# Substitutions in a nanobody against a Pseudoalteromonas DUF1488 protein

The target is a DUF1488 domain-containing protein from Pseudoalteromonas.

Target sequence, possibly a single domain: MNQSIIFVDRVEYDESTKRISFFAQVSGQLIRCFYLTNKSEKDAISDFESKKFDYEDIAESAIEDELYNDEGLIEVEELL

Starting nanobody, numbered sequentially along the chain: EVQLVESGGGLVQAGGSLRLSCAASGFTVSSNLMGWYRQAPGKQRVVVASITRRGSEYYSNSVKGRFTISRDNAKNTVYLQMNSLKPEDTAVYYCAKLGYRPVGSPPDDFAYWGQGTQVTVSS

The predicted pose of the binder on its target:
Amino acid sequence: MNQSIIFVDRVEYDESTKRISFFAQVSGQLIRCFYLTNKSEKDAISDFESKKFDYEDIAESAIEDELYNDEGLIEVEELL
Amino acid sequence: EVQLVESGGGLVQAGGSLRLSCAASGFTVSSNLMGWYRQAPGKQRVVVASITRRGSEYYSNSVKGRFTISRDNAKNTVYLQMNSLKPEDTAVYYCAKLGYRPVGSPPDDFAYWGQGTQVTVSS
Repeated sequence: MNQSIIFVDRVEYDESTKRISFFAQVSGQLIRCFYLTNKSEKDAISDFESKKFDYEDIAESAIEDELYNDEGLIEVEELL
Repeated sequence: EVQLVESGGGLVQAGGSLRLSCAASGFTVSSNLMGWYRQAPGKQRVVVASITRRGSEYYSNSVKGRFTISRDNAKNTVYLQMNSLKPEDTAVYYCAKLGYRPVGSPPDDFAYWGQGTQVTVSS
């Protein structure tokens, strides 16, 4: 069965872990997708926004493969 | 079973060109993030190019403008066209089905690598 995947308008940066996170809702479950970046917060958010559709496409592929863990987390690679 | 087989490496003079091929089986290249990595002697394996499921291309700064990633969906094959080669491009080049993973999973569960193909660029 195909799952309904809806990306929400939410991006978070955590400097202590160097994570950029974005979020999908999948059949009522919230999935956090993140990657590690060495960019500053401003640059990291700007870079994510410029590549948003590609990051969401990668996350969608992972969700279709059911690769999120019990806590609803997926790690993806930073796009160059 | 997922398999990736790289080919097309060799010895080439600086300024020359090579085209690498990656024949994939066990999955569809057009449905996945695919990429090329390289590992120079004594260095870590690093990404040089990737192509998303939607067809967007990303390149490292060191190869941008010289290398082109592409795919042929009918042959389930990914290519790397390498032009204006430099001695610093000397490395083993790996094709990869690029990764996403649940946190805590081993890294190699989500990235499949071929055996690599050697590219040597002489001065």

Every structure and outcome here comes from computation, and none has been measured.

## Tyr58→Asp/Gly99→Leu

After Tyr58→Asp/Gly99→Leu, is the nanobody predicted to bind more or less avidly? Far less avidly, it seems. In CDR2, the binder's Tyr58 lies against the target's Lys51, Leu79 and Leu80 and hydrogen-bonds to its Asp54, while Gly99 in CDR3 only grazes the target. The variant cannot be placed reliably, so its contacts are unknown. Trading the ring for a negative charge near Asp54 is a plausible cause, though the leucine may contribute. The starting sequence remains the working design.

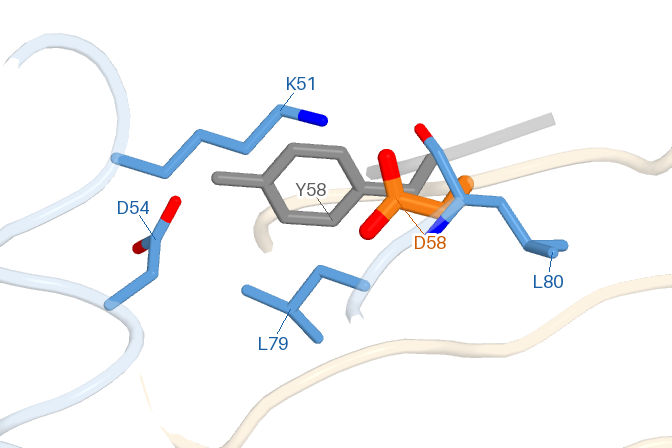
Tyr58→Asp, with the old side chain in gray, the new one in orange, and target residues Lys51, Asp54, Leu79 and Leu80 in blue. Here and below, any dashes link polar atoms that lie close in one sampled model; only those that persist from model to model count as bonds in the text.

## Arg101→His

Is the binder improved by Arg101→His? It appears not; predicted binding hardly changes. Histidine keeps this CDR3 position's packing and backbone hydrogen bond with the target's Glu75 but gives up the salt bridge, which suggests the charge is dispensable. The binder's Arg53 also loses its bridge to target Glu64. The substitution is set aside.

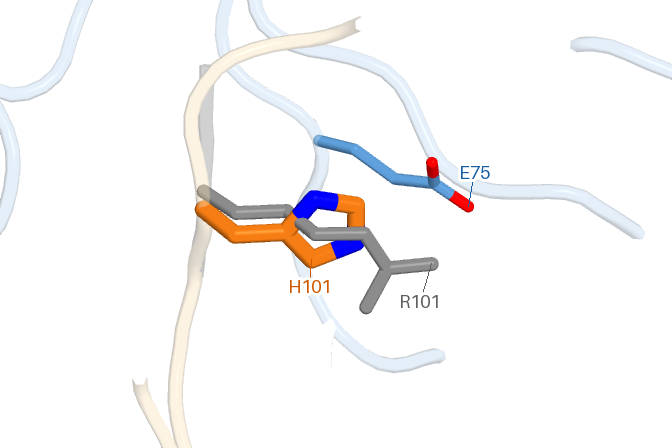
Arg101→His beside the target's Glu75.

## Arg53→Lys

Does Arg53→Lys undermine what the working design already does well? No, the prediction is that it builds on it. Arginine in this CDR2 position forms salt bridges with the target's Asp57, Glu60 and Glu64, whereas lysine merely brushes Asp57. However, the binder's neighboring Arg54 gains a bridge to Asp57. That pairing may suit the acidic helix better, although the contacts alone do not explain the gain. Lys53 joins the working design.

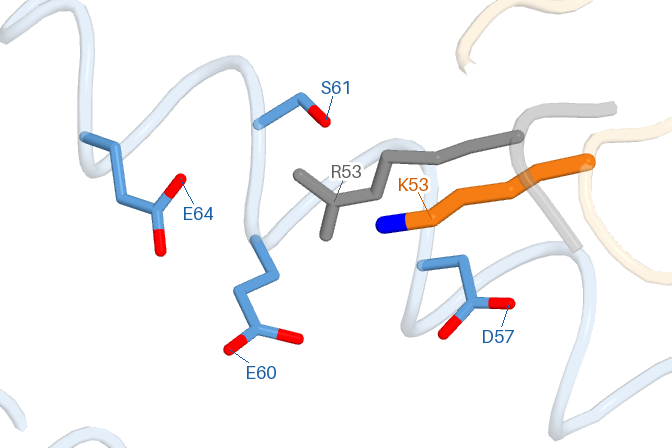
Arg53→Lys with target residues Asp57, Glu60, Ser61 and Glu64.

## Tyr100→Ser/Gly104→Arg

Is Tyr100→Ser/Gly104→Arg expected to enhance affinity, reduce it or leave it alone? To reduce it. The binder's Tyr100, in CDR3, rests against the target's Ser61, Ala62, Leu67 and Val76 and hydrogen-bonds to its Asp65. Serine keeps only Val76, and the backbone bond from binder Gly99 to target Glu77 disappears. Arg104 skims the target's Asn69 and Glu71, where glycine had no lasting contact. The missing ring is the likelier cause, but the pair leaves that unproven. Neither is kept.

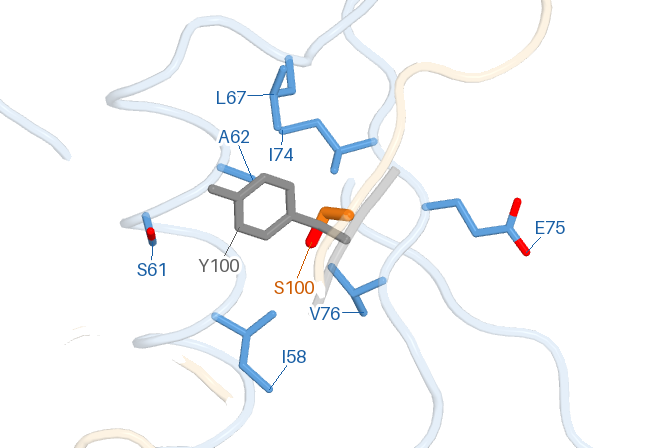
Tyr100→Ser among target residues including Ser61, Ala62, Leu67 and Val76.

## Arg54→Ile/Val103→Ile

With Arg54→Ile/Val103→Ile, is modelled binding tighter or weaker? Much weaker. In CDR2, Ile54 still meets the target's Phe53 but loses arginine's packing and salt bridge with Asp57. In CDR3, Ile103 retains the target's Phe34 and Leu73 but loses Ile74. Either loss could matter, and a new contact between binder Leu98 and target Glu77 evidently does not compensate. Both substitutions are dropped.

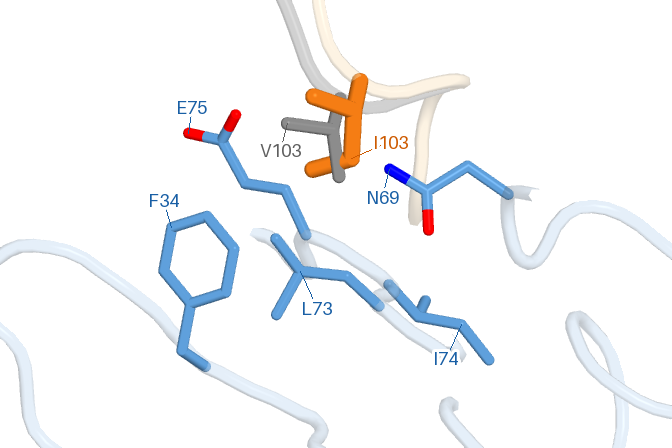
Val103→Ile with target residues including Phe34, Leu73 and Ile74.

## Tyr58→Ile/Gly99→Glu

Does Tyr58→Ile/Gly99→Glu improve the binder? It appears not; predicted binding worsens sharply. Isoleucine preserves the hydrophobic contact with the target's Leu79 and Leu80, but loses Lys51 and has no hydroxyl to offer Asp54. Glu99 forfeits glycine's backbone bond to target Glu77, and binder Tyr100 loses its hydrogen bond to target Asp65. With both loops disturbed, the blame cannot be divided, and the working design stands.

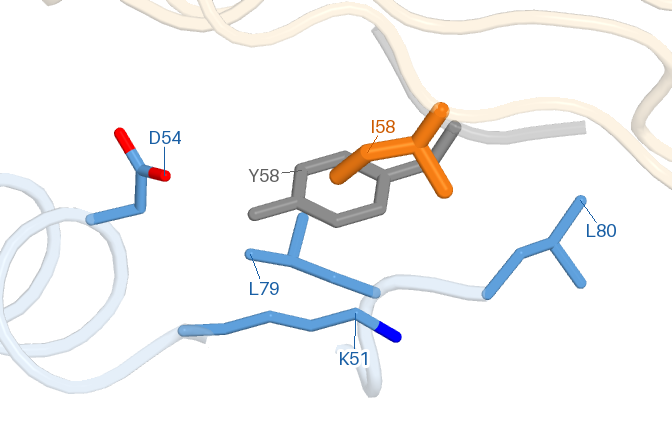
Tyr58→Ile with the target's Lys51, Asp54, Leu79 and Leu80.

## Ser56→Phe

Does Ser56→Phe undermine the working design? Yes, severely, according to the prediction. The binder's Ser56, in CDR2, hydrogen-bonds to the target's Asp54, while phenylalanine can only lean against it. A bulky nonpolar ring probably crowds the carboxylate and screens it from water without supplying a polar partner. Serine stays.

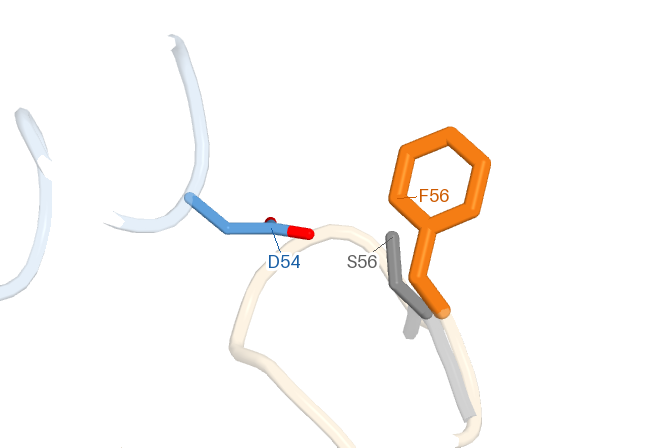
Ser56→Phe beside the target's Asp54.

## Lys53→Phe

Does Lys53→Phe raise predicted affinity, lower it or leave it level? It lowers it. Where lysine only grazes the target's Asp57, phenylalanine presses against both Asp57 and Ile58, and binder Leu98 picks up target Glu77. The extra contact does not pay, perhaps because this acidic helix is better served by a positive charge. The working design keeps Lys53.

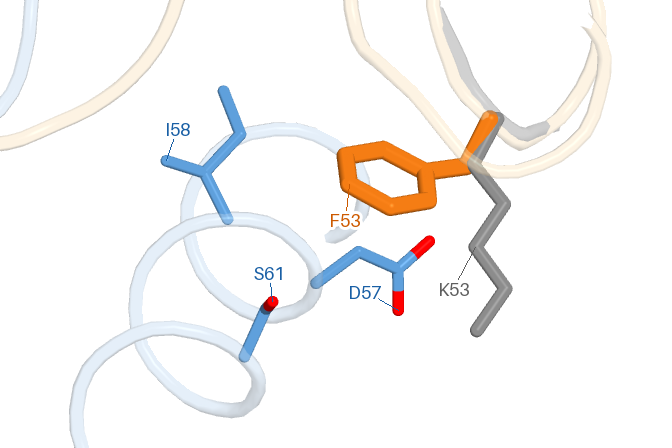
Lys53→Phe with target residues Asp57, Ile58 and Ser61.

## Pro102→Trp/Val103→Met

After Pro102→Trp/Val103→Met, does the nanobody bind more or less avidly? Apparently neither; computed binding looks about the same. In CDR3, proline just reaches the target's Leu67, whereas tryptophan spreads over Glu66, Leu67, Tyr68 and Ile74. Methionine keeps valine's contacts with target Phe34 and Leu73, loses Ile74 and adds a backbone hydrogen bond to Asn69. The binder's Phe110 also gains target Glu75 and Val76. The contacts do not explain why this broader footprint brings no benefit, and the pair is not adopted.

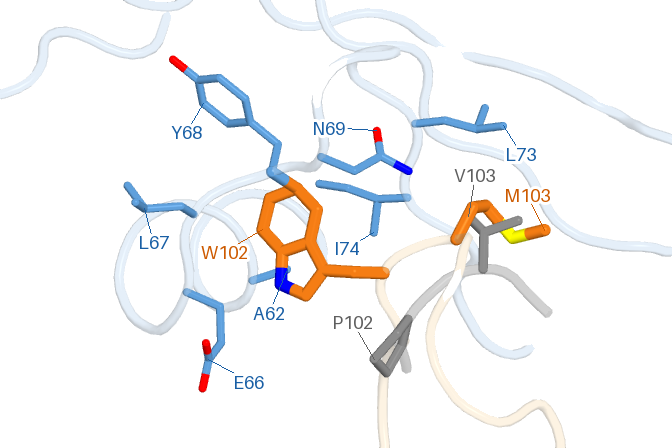
Pro102→Trp/Val103→Met with target residues including Glu66, Leu67, Tyr68, Asn69, Leu73 and Ile74.

## Lys53→Arg/Tyr100→Phe

Is the binder improved by Lys53→Arg/Tyr100→Phe? Seemingly not; modelled binding worsens. Arg53 regains a salt bridge to the target's Asp57. Phe100 keeps most of the ring's packing, exchanging target Ser61 for Ile58, but cannot hydrogen-bond to Asp65. Elsewhere, binder Pro102 gains target Asn69 and binder Leu33 loses target Leu79. Since arginine has already fared worse than lysine here, the missing hydroxyl cannot be singled out. Neither substitution goes forward.

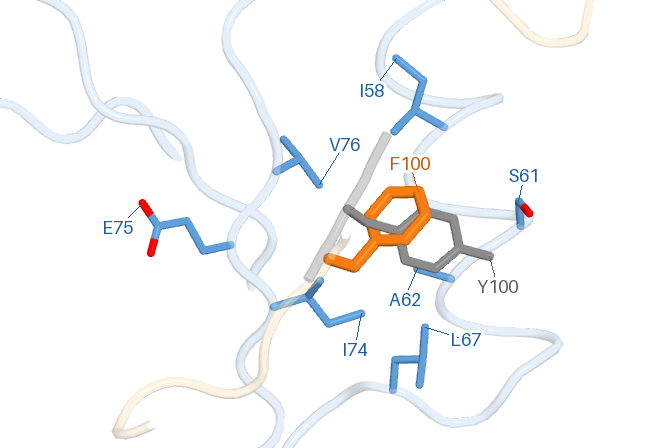
Tyr100→Phe among target residues including Ile58, Ser61, Ala62, Leu67 and Val76.

## Ser56→Asp/Gly104→Asn

Does Ser56→Asp/Gly104→Asn undercut the working design? No, it is predicted to keep pace. Aspartate replaces serine's hydrogen bond to the target's Asp54 with a close approach of like charges. Meanwhile, the binder's Arg54 gains packing and a salt bridge with that same target residue, which may offset the repulsion. In CDR3, Asn104 makes no lasting contact, just like glycine. The working design is unchanged.

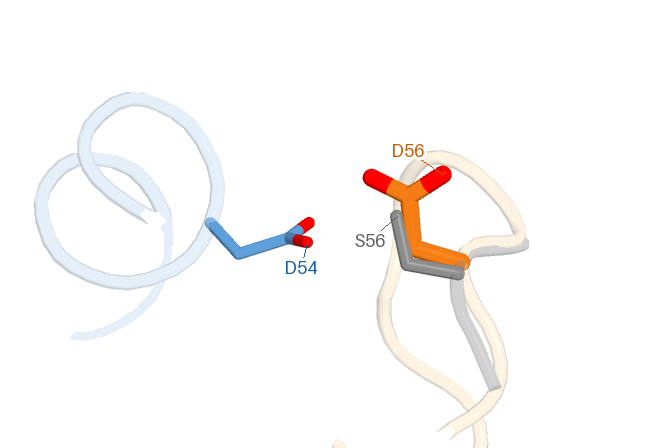
Ser56→Asp beside the target's Asp54.

## Tyr58→Ser

Is Tyr58→Ser affinity-enhancing, affinity-reducing or neutral? Strongly affinity-reducing, by prediction. No dependable bound structure emerges, so there are no new contacts to inspect. This time the loss can be assigned to position 58 alone. Serine has a hydroxyl but is presumably too short to span the target's Lys51, Asp54, Leu79 and Leu80 as tyrosine does. Tyr58 stays.

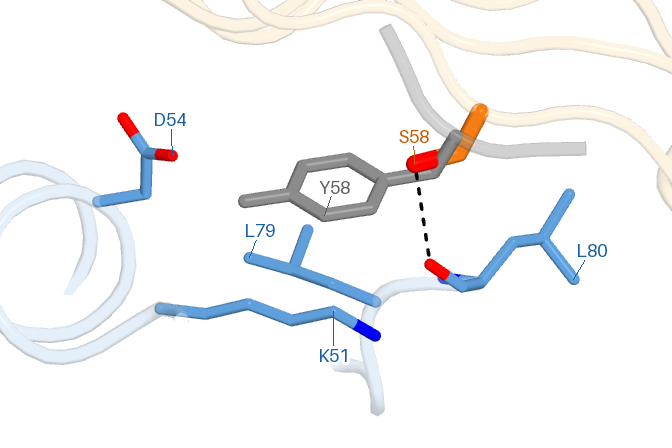
Tyr58→Ser with the target's Lys51, Asp54, Leu79 and Leu80.

## Ser56→Lys/Tyr59→Leu

After Ser56→Lys/Tyr59→Leu, is the nanobody expected to bind more or less avidly? Less avidly, it seems. Despite its complementary charge, lysine only skims the target's Asp54, and serine's hydrogen bond is gone. Nearby in CDR2, position 59 has just a glancing contact with target Leu80 as either tyrosine or leucine. That points tentatively to lysine being too long for its site. Both substitutions are discarded.

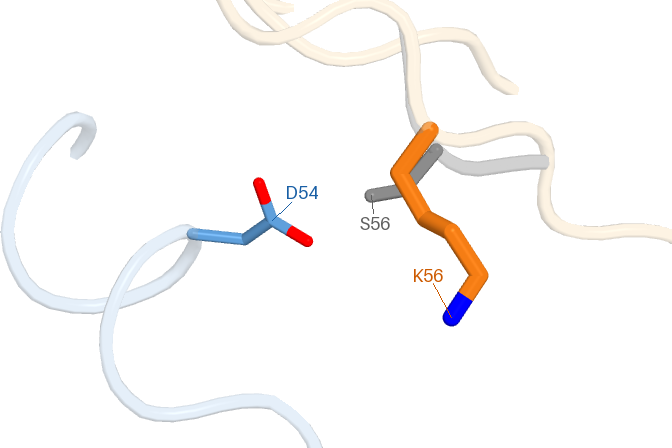
Ser56→Lys beside the target's Asp54.

## Ser50→Val

Does Ser50→Val make a better binder? It appears not; the prediction barely moves. Serine at this CDR2 position lightly touches the target's Leu79, and the more hydrophobic valine adds only a similar brush with Leu80. The backbone bond between binder Gly99 and target Glu77 is lost, which suggests it is not essential by itself. Ser50 is retained.

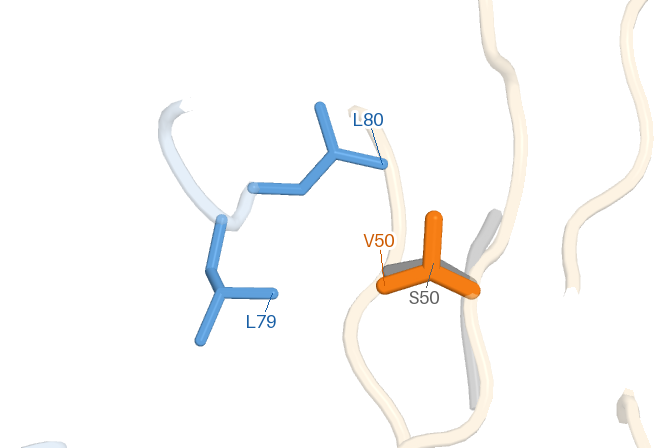
Ser50→Val with the target's Leu79 and Leu80.

## Ser56→His/Tyr58→Ile

Does Ser56→His/Tyr58→Ile undermine the working design? Yes, predicted binding falls steeply. Histidine maintains the hydrogen bond from position 56 to the target's Asp54 and also nestles against it. Ile58 again holds the target's Leu79 and Leu80 while losing Lys51 and the bond to Asp54. The other results at position 58 make the missing tyrosine the main suspect, though histidine's bulk may add to the cost. Neither is kept.

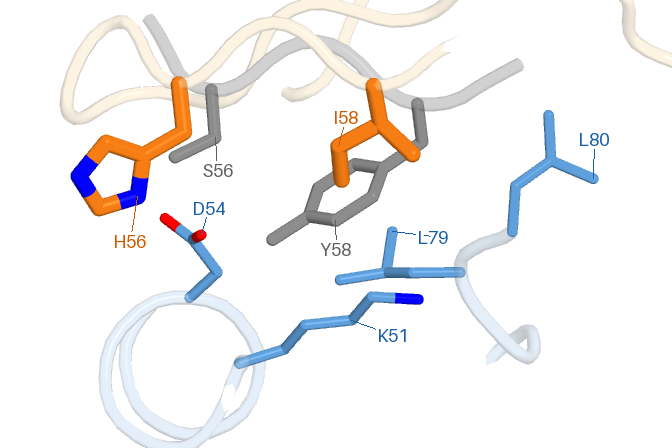
Ser56→His/Tyr58→Ile with the target's Lys51, Asp54, Leu79 and Leu80.

## Arg101→His/Phe110→Tyr

Is Arg101→His/Phe110→Tyr predicted to enhance affinity, reduce it or leave it alone? To enhance it. As before, His101 keeps the packing and backbone bond with the target's Glu75 without the salt bridge. Farther along CDR3, Phe110 rests on target Leu67, whereas Tyr110 has no stable contact. Histidine alone was neutral in the starting sequence, so tyrosine or the combination may be responsible, but the contacts offer no explanation. Both join Lys53 in the working design.

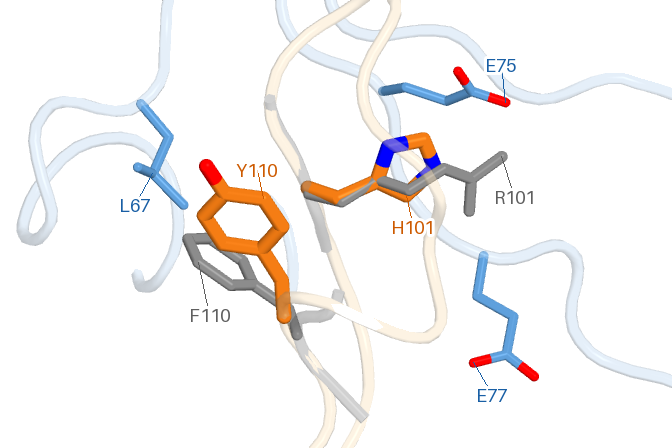
Arg101→His/Phe110→Tyr with the target's Leu67, Glu75 and Glu77.

## Leu98→Ala/Pro106→Asp

After Leu98→Ala/Pro106→Asp, does the modelled nanobody bind more or less avidly? Far more avidly, it seems. Alanine gives up leucine's contact with the target's Glu77, and position 106 has no persistent contact before or after. The gains lie elsewhere: binder Leu33 now meets target Ile58, and binder Tyr58 settles against target Asp54. These two CDR3 substitutions may let the nanobody seat itself better, though neither can be credited separately. Both are carried forward.

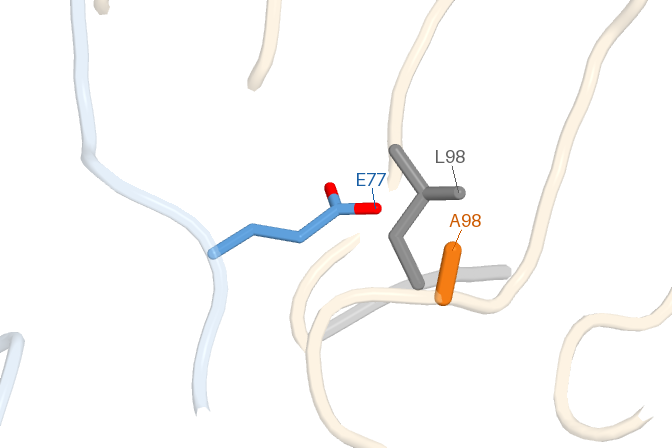
Leu98→Ala beside the target's Glu77.

## Arg53→Lys/Leu98→Ala/Arg101→His/Pro106→Asp/Phe110→Tyr

The best design overall carries these five substitutions and is predicted to bind far better than the starting nanobody. Its interface is modelled with confidence, and in it binder Lys53 rests against target Asp57 and binder Tyr110 against target Leu67.

Final sequence: EVQLVESGGGLVQAGGSLRLSCAASGFTVSSNLMGWYRQAPGKQRVVVASITKRGSEYYSNSVKGRFTISRDNAKNTVYLQMNSLKPEDTAVYYCAKAGYHPVGSDPDDYAYWGQGTQVTVSS

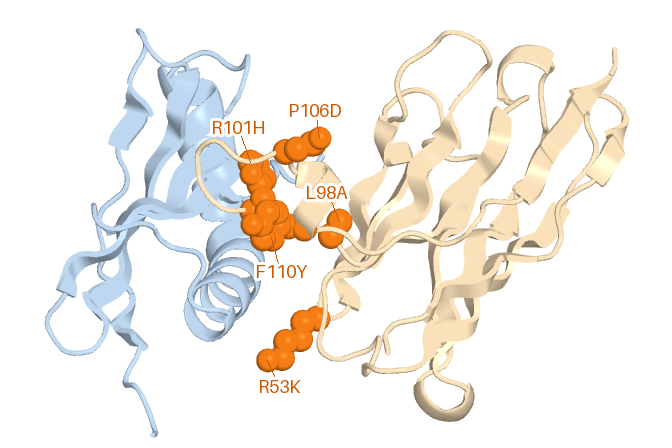
The whole final complex, with the target in pale blue, the binder in pale orange and the side chains that differ from the start as orange spheres.

## What this target wants from a binder

The predictions favor a CDR2 that meets the target's acidic helix with hydroxyls and well-placed positive charges. The clearest case is the binder's Tyr58, which combines a hydrogen bond to target Asp54 with packing against Leu79 and Leu80, and every variant lacking it fares far worse. The binder's Thr52 and Ser56 bond to the same aspartate, and position 56 seems to need a small polar side chain. Lysine is preferred to arginine or phenylalanine at binder position 53, with Arg54 supplying the salt bridge to target Asp57.

In CDR3, they favor Tyr100 for its broad packing and its bond to target Asp65, and a hydrophobic residue at 103 against target Phe34 and Leu73. The binder's Gly99 and His101 pair with the target's backbone, and no salt bridge seems necessary at 101. Ala98 with Asp106, and His101 with Tyr110, are favored as pairs. In the framework, Tyr37 and Val47 contact target Glu77 and Leu80 respectively, though neither is tested.

The predictions argue against placing a large side chain at binder position 56 or removing the ring at 58. Less directly, they discourage losing the charge at 54 or the tyrosine at 100. They also caution against choosing a substitution just because it adds contacts, since a larger footprint on this target need not improve computed binding.